# A minibinder for an Rrf2 family transcriptional regulator from Chloroflexota

Target sequence: MKLSTRSCYGTRALLELALHHGEEPVQLKDIARSQQIPLQYLAHIITPLISAGMVRSTRGAKGGVSLARNPEEIKLNEVVQILEGSIAPAECLNNSSVCDRSPSCVTRDIWSELQEAMEVVLASTTLQDLEERHKNKKDPQPAMYYI

Starting binder: GSSFVDQFDYKLDALQFFLDLVKESPDADDEMIDELEYMARQLEDEFDEFMDEMRRDADDDDRQLFDQMQRQLDDLLDEVRRVLRKLRKRRRRR

Predicted starting complex, target first:
């Protein structure tokens, strides 16, 4: 399953903020440069994160954006919900009226199981976990078949 | 408090953030201008709906809080409208 550009860029931006957590706020242009995100698009991604209280904007000469919560408290399911709303693999999971068969459809049950699996992964992954995975990519572990 | 009261400062901060971005962007395009107006209208509508729901049971402390929120919102909306008028005049003259 392919994540949308919005979720991908949003997660990259939040990773950048997590890496600077506890430091001065980060300017949008620096996030855009570091994470290779178009600046105007980044602005549209950051705005809903501020409105949801996940990111804080600080005005002035030393201003920028920062996380409003600790990285270990920010789960990816909340991030995706803010940026995308639903990640349902089929529309009938969002709106039962799009398909006549929804109440009794066994195929819909499979899509529901897939959505639950996606939710488990996202809800168990924090921005702090992404920081750790980022560090591991700089110094990768041996492949599992060596064990 | 209600979930709207808890989120109001965040929503003001988001609108202020986008307003500042538009003001500082010499190349603000029509999409940014329209988005700024949309955000302002949405927040105003959400606040009006909140006030309509809450007036029935508000006490004196609640009314003081709501008056403060109203003033904060009005001040920001006035600035947004001022900026939008300037930007739309420039757009029409181009």
């Amino acid at each position: 399953m392919k994540l949308s550009t919005r979720s991908c860029y949003g997660t990259r931006a939040l990773l950048e903020l997590a890496l600077h957590h506890g430091e001065e706020p980060v300017q949008l242009k620096d996030i855009a440069r570091s994470q290779q995100i178009p600046l105007q698009y980044l602005a549209h991604i950051i705005t809903p994160l501020i409105s949801a209280g996940m990111v804080r904007s600080t005005r002035g000469a030393k201003g920028g954006v920062s996380l409003a919560r600790n990285p270990e408290e920010i789960k990816l399911n909340e991030v995706v919900q803010i940026l995308e709303g639903s990640i349902a693999p089929a529309e009938c999971l969002n709106n039962s009226s799009v398909c006549d068969r929804s109440p009794s459809c066994v195929t819909r049950d499979i899509w529901s199981e897939l959505q639950e699996a996606m939710e488990v992964v996202l809800a168990s992954t924090t921005l702090q976990d992404l920081e750790e995975r980022h560090k591991n990519k700089k110094d990768p572990q041996p492949a599992m078949y060596y064990i | 408090g209600s979930s709207f009261v808890d989120q109001f400062d965040y929503k003001l901060d988001a609108l202020q953030f986008f307003l500042d971005l538009v003001k500082e962007s010499p190349d603000a395009d029509d999409e940014m201008i329209d988005e700024l107006e949309y955000m302002a209208r949405q927040l105003e509508d959400e606040f009006d709906e909140f006030m309509d729901e809450m007036r029935r049971d508000a006490d004196d402390d609640d009314r003081q809080l709501f008056d403060q929120m109203q003033r904060q919102l009005d001040d920001l909306l006035d600035e947004v409208r001022r900026v939008l008028r300037k930007l739309r005049k420039r757009r029409r003259r181009r």

All structures and binding effects here are computed estimates that only experiments could confirm.

## Helix 1 and its neighboring loop

Relative to the starting design, the candidate carrying F17L, D20I, D29N and E35D was predicted to bind far worse, and it had no reliable docked position. The binder's Phe17 had rested against the target's Leu28, Ile46, Ile50 and Ser57, while its Asp20 formed a salt bridge with target Arg59. Leucine offers less surface than phenylalanine and isoleucine carries no charge, so either loss may have mattered.

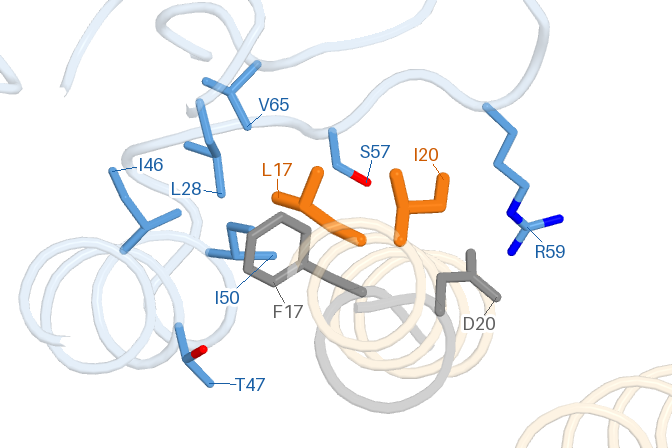
F17L and D20I, with old side chains in gray, new ones in orange and target residues, including Leu28, Ile50 and Arg59, in blue. The close-ups each come from a single predicted structure, whose polar contacts are dashed; the text counts only contacts that most of the models share.

Modeled next were Y10A, K11R, A14T and D29H, which appeared to impair binding severely. No dependable complex emerged. On binder helix 1, Tyr10 had covered target Ser51 and Gly53, and Ala14 had sat against Ile50 and Ser51. Removing the ring while adding a branched side chain one turn away may have spoiled the fit.

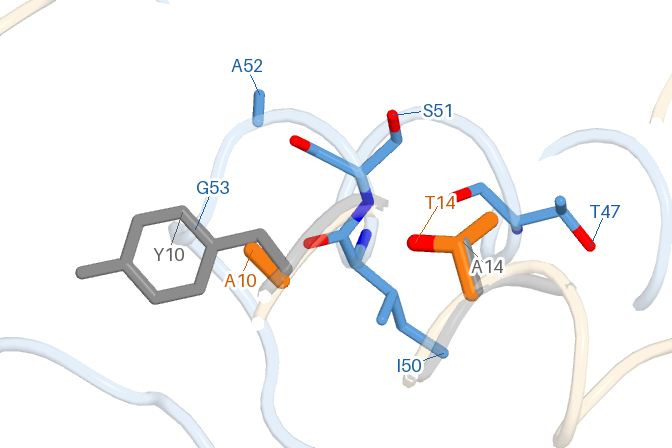
A14T and Y10A, overlaid on the earlier pose, near target Ile50, Ser51 and Gly53.

With A14P, F18W, D27S and M39I, the binder ranked far below the starting design in predicted binding. Its placement was uncertain. Proline at binder position 14 probably distorted helix 1 where it met target Ile50 and Ser51, although the contacts of binder Phe18 with target His44 and binder Met39 with target Thr47 were also at stake.

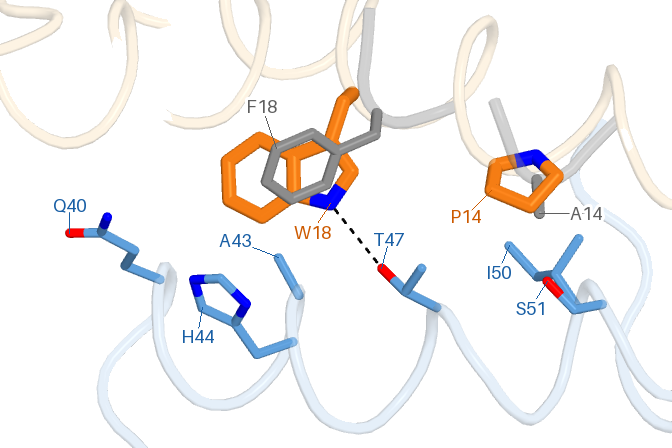
F18W and A14P beside target His44, Thr47, Ile50 and Ser51.

The K11N, F17L and D27N variant looked like a much worse binder in the model, with no trustworthy pose. Binder Lys11 had only grazed target Ser51, and binder Asp27 had no lasting contact. That left the loss of the Phe17 ring from the target's hydrophobic patch as the likeliest cause.

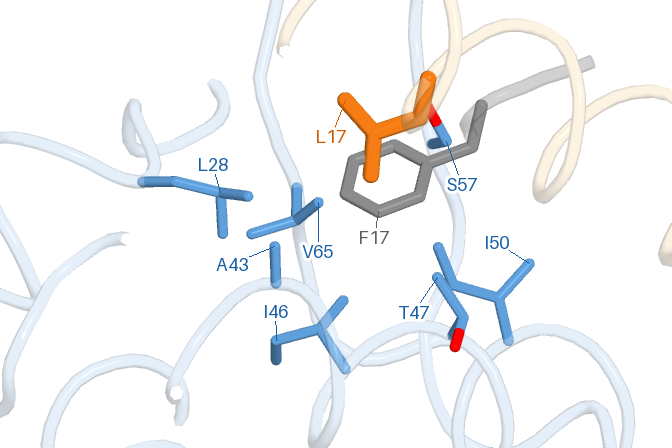
F17L among target Leu28, Ile46, Ile50, Ser57 and Val65.

Predicted affinity after A14E, Q16L and L21P stood far below that of the starting design, and the binder found no settled position. Glutamate brought bulk and charge toward target Ile50, leucine replaced the polar Gln16 beside target Arg59, and proline threatened the helix where binder Leu21 had met target Ala43. Any of these could have contributed.

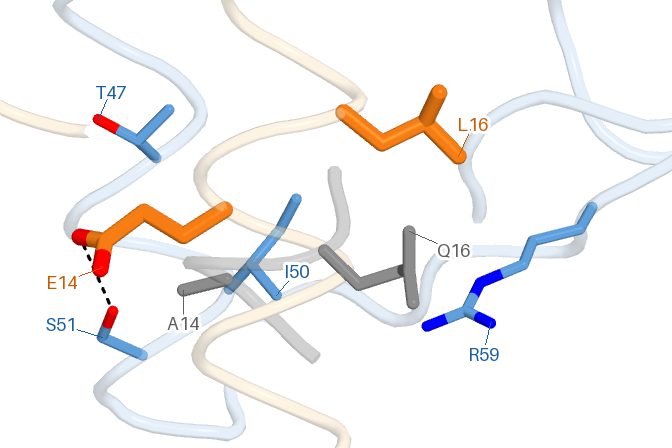
A14E and Q16L near target Ile50, Ser51 and Arg59.

## Helix 2 and the target surface around Thr47

Relative to the starting design, the S25T, E35F and M39Q candidate was predicted to bind better, and it became the current lead. Binder Glu35 had lain against target His44, whereas Phe35 reached both His44 and Thr47. Binder Gln39 brushed Thr47 more lightly than methionine had, and Thr25 made no steady contact.

Helix 1 also gained contacts: Ala14 with target Thr47, Phe17 with Val65, and Phe18 with Ala43. An aromatic ring covering the histidine and the threonine methyl group plausibly helped, but no candidate tested it alone.

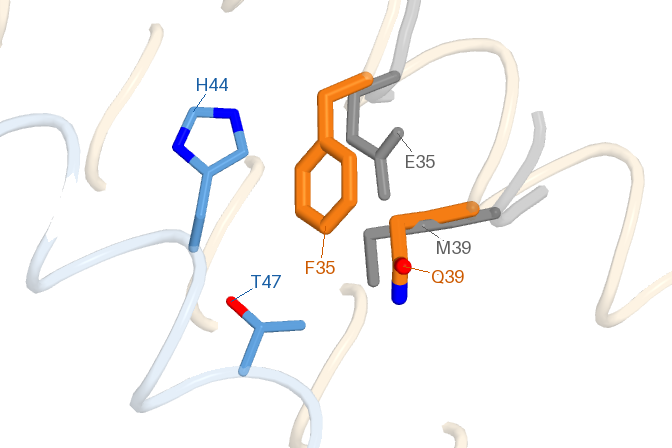
E35F and M39Q beside target His44 and Thr47.

The mutations Y10F, D13L, F17L and E31Q were modeled together and appeared to weaken binding greatly. The complex could not be placed reliably. Binder Asp13 and Glu31 had been marginal contacts, and Y10F removed only a hydroxyl, so suspicion again fell on leucine failing to fill the space of Phe17.

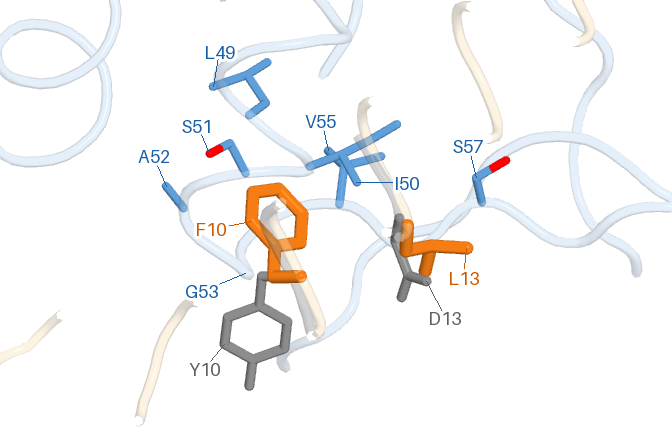
Y10F and D13L, overlaid on the earlier pose, near target Ile50, Ser51 and Gly53.

With A14G, D29N and F35M, predicted binding ranked far below that of the current lead. Binder Gly14 only skimmed target Thr47, Ile50 and Ser51, and Met35 kept His44 but lost Thr47. Binder Asn29 preserved a hydrogen bond to target Gln40, while Gln16 lost touch with Arg59. Thinner packing around Thr47, along with glycine's tendency to loosen helices, could explain the drop.

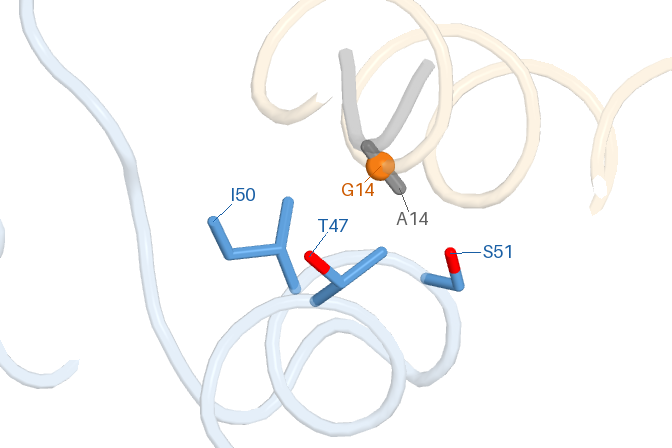
A14G facing target Thr47, Ile50 and Ser51.

The D13E, A14M, E31D and M32E variant looked much worse than the current lead in predicted binding and lacked a credible pose. Methionine was probably too large for the space binder Ala14 occupied against the target helix. M32E also put a charge where the binder's methionine had leaned on target Gln40.

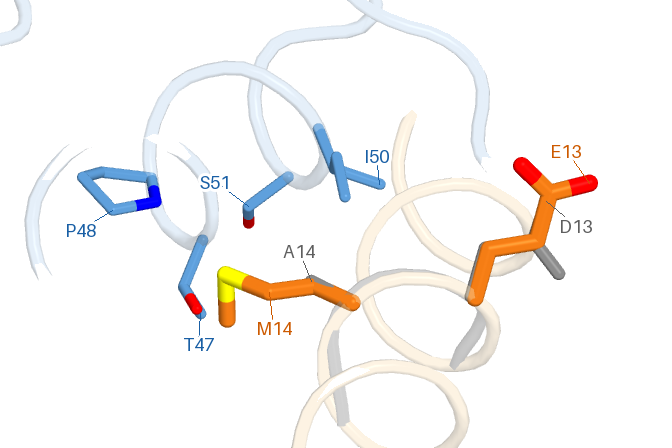
A14M and D13E, overlaid on the earlier pose, near target Thr47, Ile50 and Ser51.

## The patch around target Ile50 and the binder's periphery

Computed affinity after Y10F, F17Y, D20E and E31L stood far below that of the current lead, with no convincing binding mode. Tyrosine at binder position 17 added a hydroxyl to a largely nonpolar site, where it may have lacked room or a partner. Glu20 kept its charge, but its extra length could have upset the pairing with target Arg59.

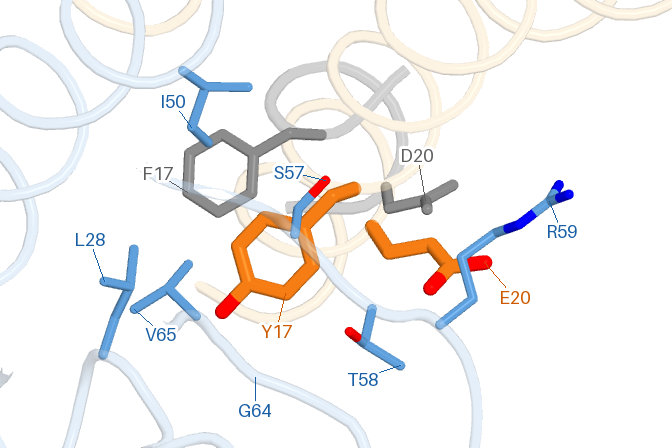
F17Y and D20E near target Leu28, Ile50, Arg59 and Val65.

Relative to the current lead, the Y10W, D13P, F17H and E31K candidate was predicted to bind far worse. Its docking was unresolved. Histidine at binder position 17 offered a smaller, more polar ring to target Ile46, Ile50 and Val65, and Pro13 probably disturbed the helix supporting it.

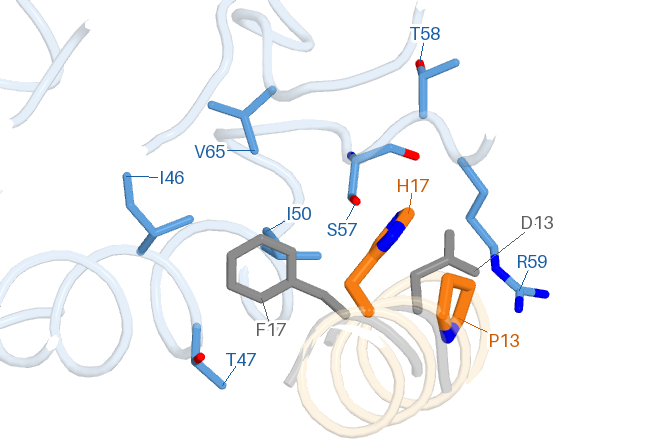
F17H and D13P, overlaid on the earlier pose, near target Ile46, Ile50, Ser57 and Val65.

Modeling S2G, F4A and Q42R appeared to leave binding about the same, and they were not carried forward. None of these binder positions, two near the N-terminus and one on helix 2, held a steady target contact before or after, which fit the neutral result.

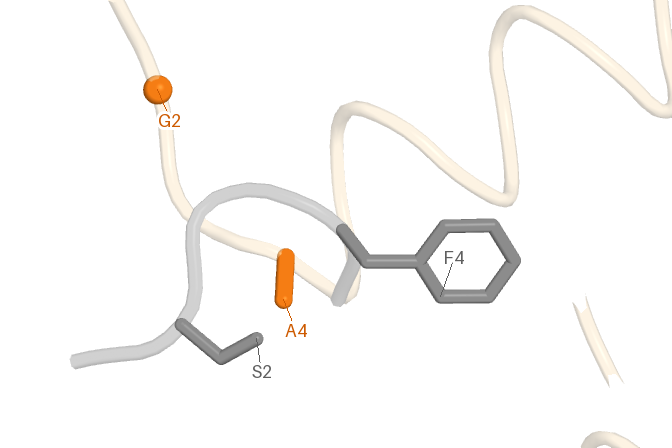
S2G and F4A, with the old binder overlaid on the new pose and no target residue close enough to draw.

With Y10M, Q16H and L21Y, the candidate ranked alongside the current lead in predicted binding and did not replace it. Binder Met10 kept target Gly53 but lost Ser51, while His16 formed a hydrogen bond to Arg59. Binder Tyr21 lay against target Gln40 and Ala43, where leucine had made only slight contact with Leu28 and Ala43, and Phe17 added Ala43 and Thr47. These positions may have been tolerant, or gains and losses may have canceled.

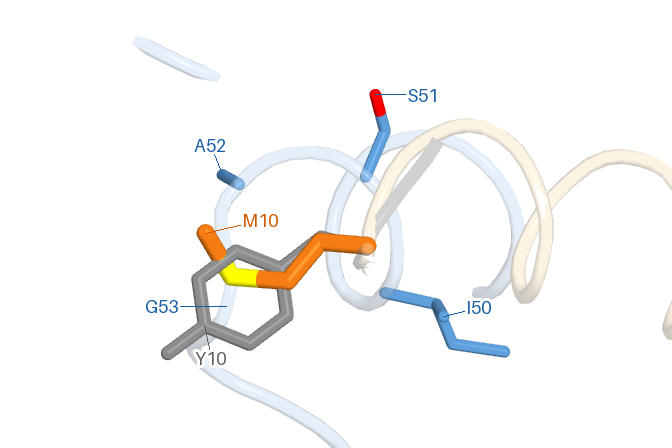
Y10M near target Ile50, Ser51 and Gly53.

The A14G, F17V and L21M variant looked like a far weaker binder than the current lead in the calculations, which gave no reliable complex. Shrinking both binder Ala14 and Phe17 probably left too little surface against target Ile50 and its neighbors.

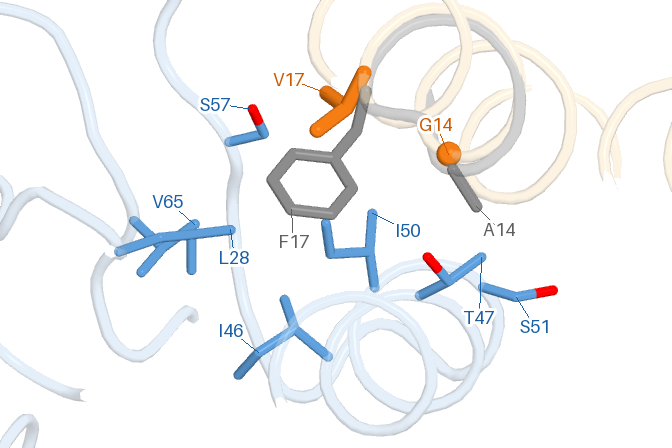
F17V and A14G, overlaid on the earlier pose, near target Leu28, Ile46, Ile50 and Ser51.

## The edges of the hydrophobic patch

Predicted affinity after Q16M, F18W and Q39M stood below that of the current lead. Binder Met16 and Trp18 kept their predecessors' partners, Met39 packed on target Thr47, and Phe17 gained Ala43. However, binder Ala14 and Phe35 both lost Thr47, and Phe17 lost Val65. The bulky tryptophan or the restored methionine may have shifted how the helices sat.

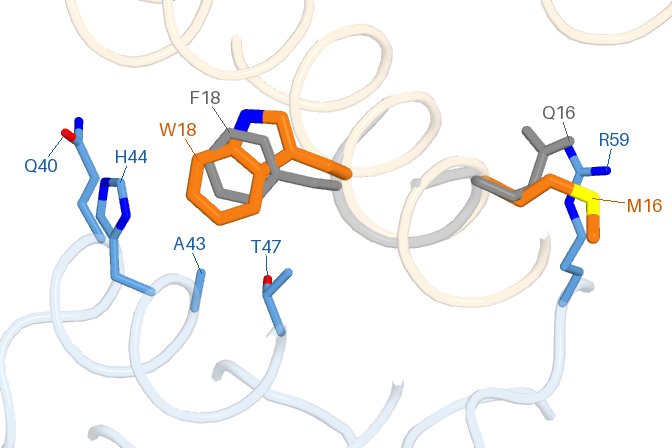
F18W and Q16M near target Ala43, His44 and Arg59.

Relative to the current lead, the Y10H, D13E, F18L and F66M candidate was predicted to bind better, and it took over as the lead. Binder Asp13 had scarcely reached target Ile50, but the longer Glu13 packed against Ile50, Arg56 and Ser57 and hydrogen-bonded to the Ser57 backbone. Binder His10 retained Ser51 and Gly53, Leu18 only brushed Ala43 and Thr47, and Met66 made no steady contact.

Reaching the target's strand was the most visible gain, although it was not isolated. D13E had also appeared in a much weaker candidate, where A14M or M32E may have masked any benefit.

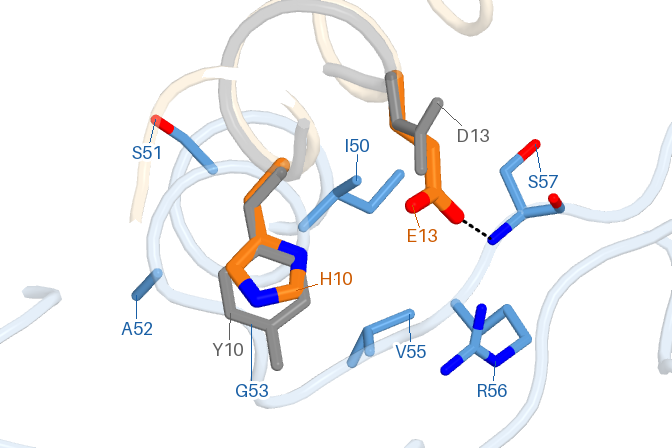
Y10H and D13E beside target Ile50, Ser51, Gly53, Arg56 and Ser57.

Modeled on this new lead, K11H, L18Q, L21S and M32S appeared to impair binding greatly. Binder His11, Gln18 and Ser32 made new hydrogen bonds to target Ser51, Thr47 and His44, respectively. Yet Ser21 gave up leucine's packing on target Leu28 and Ala43, and Ser32 lost methionine's contact with Gln40. Hydrogen bonds must compete with water, and these probably did not repay the lost nonpolar surface.

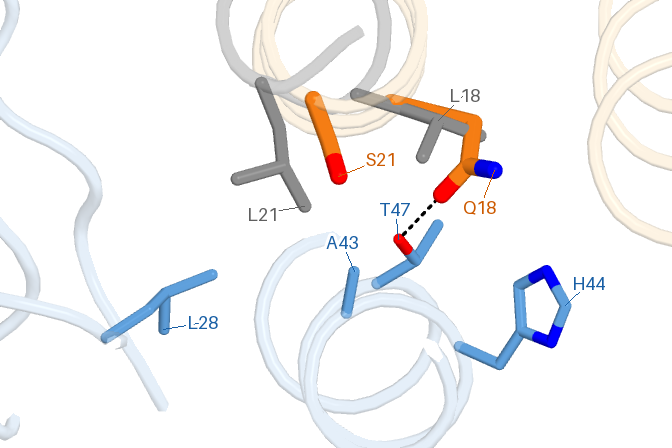
L18Q and L21S near target Leu28, Ala43, His44 and Thr47.

With E13N, F17M, L21Y and F35L, the binder ranked far below the current lead in predicted affinity. Binder Asn13 kept the backbone hydrogen bond to target Ser57 but lost Arg56. Binder Met17 reached Thr47 but lost Leu28, Ile46 and Val65, and Leu35, Ala14 and Gln39 all lost Thr47. Tyr21, tolerated earlier, lay against target Leu39, Gln40 and Ala43, so removal of the two phenylalanine rings was the likelier cause.

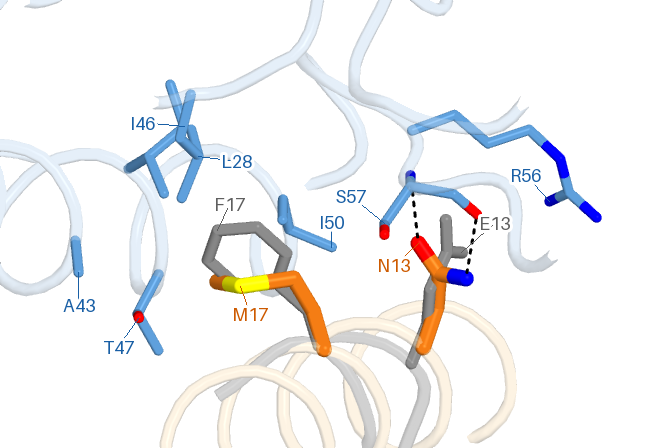
F17M and E13N among target Leu28, Ile46, Ile50, Arg56 and Ser57.

## The resulting interface

The best design overall combined S25T, E35F and M39Q with Y10H, D13E, F18L and F66M. It was predicted to bind far better than the starting design, with a confidently modeled interface.

Final binder: GSSFVDQFDHKLEALQFLLDLVKETPDADDEMIDFLEYQARQLEDEFDEFMDEMRRDADDDDRQLMDQMQRQLDDLLDEVRRVLRKLRKRRRRR

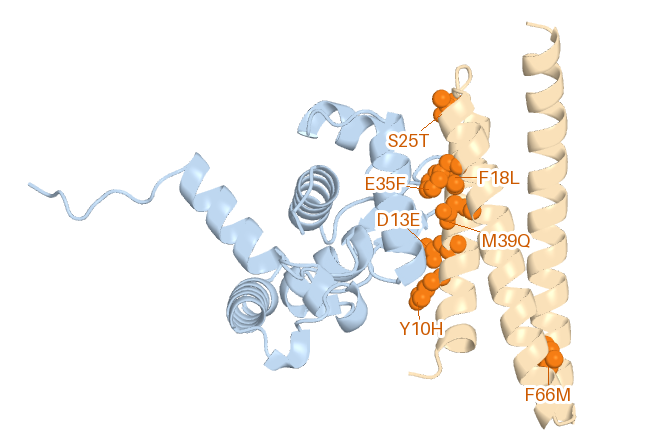
The final complex, with the target in pale blue, the binder in pale orange and side chains that differ from the start as orange spheres.

The predictions favored phenylalanine at binder position 17, against target Leu28, Ile46, Ile50, Ser57 and Val65, and alanine at 14, against Thr47, Ile50 and Ser51. Every candidate that changed either ranked far worse, though always with other mutations present.

Around that core, the favored design had a glutamate at 13 reaching the target's Ser57 backbone, an aromatic ring at 35 over His44 and Thr47, and an aspartate at 20 paired with Arg59. Sizable, largely nonpolar side chains at 21 and 32 covered target Leu28, Ala43 and Gln40. Binder positions 10 and 16 seemed more permissive. The predictions argued against proline in helix 1, tryptophan at 18, anything larger or smaller than alanine at 14, and trading nonpolar packing for hydrogen bonds.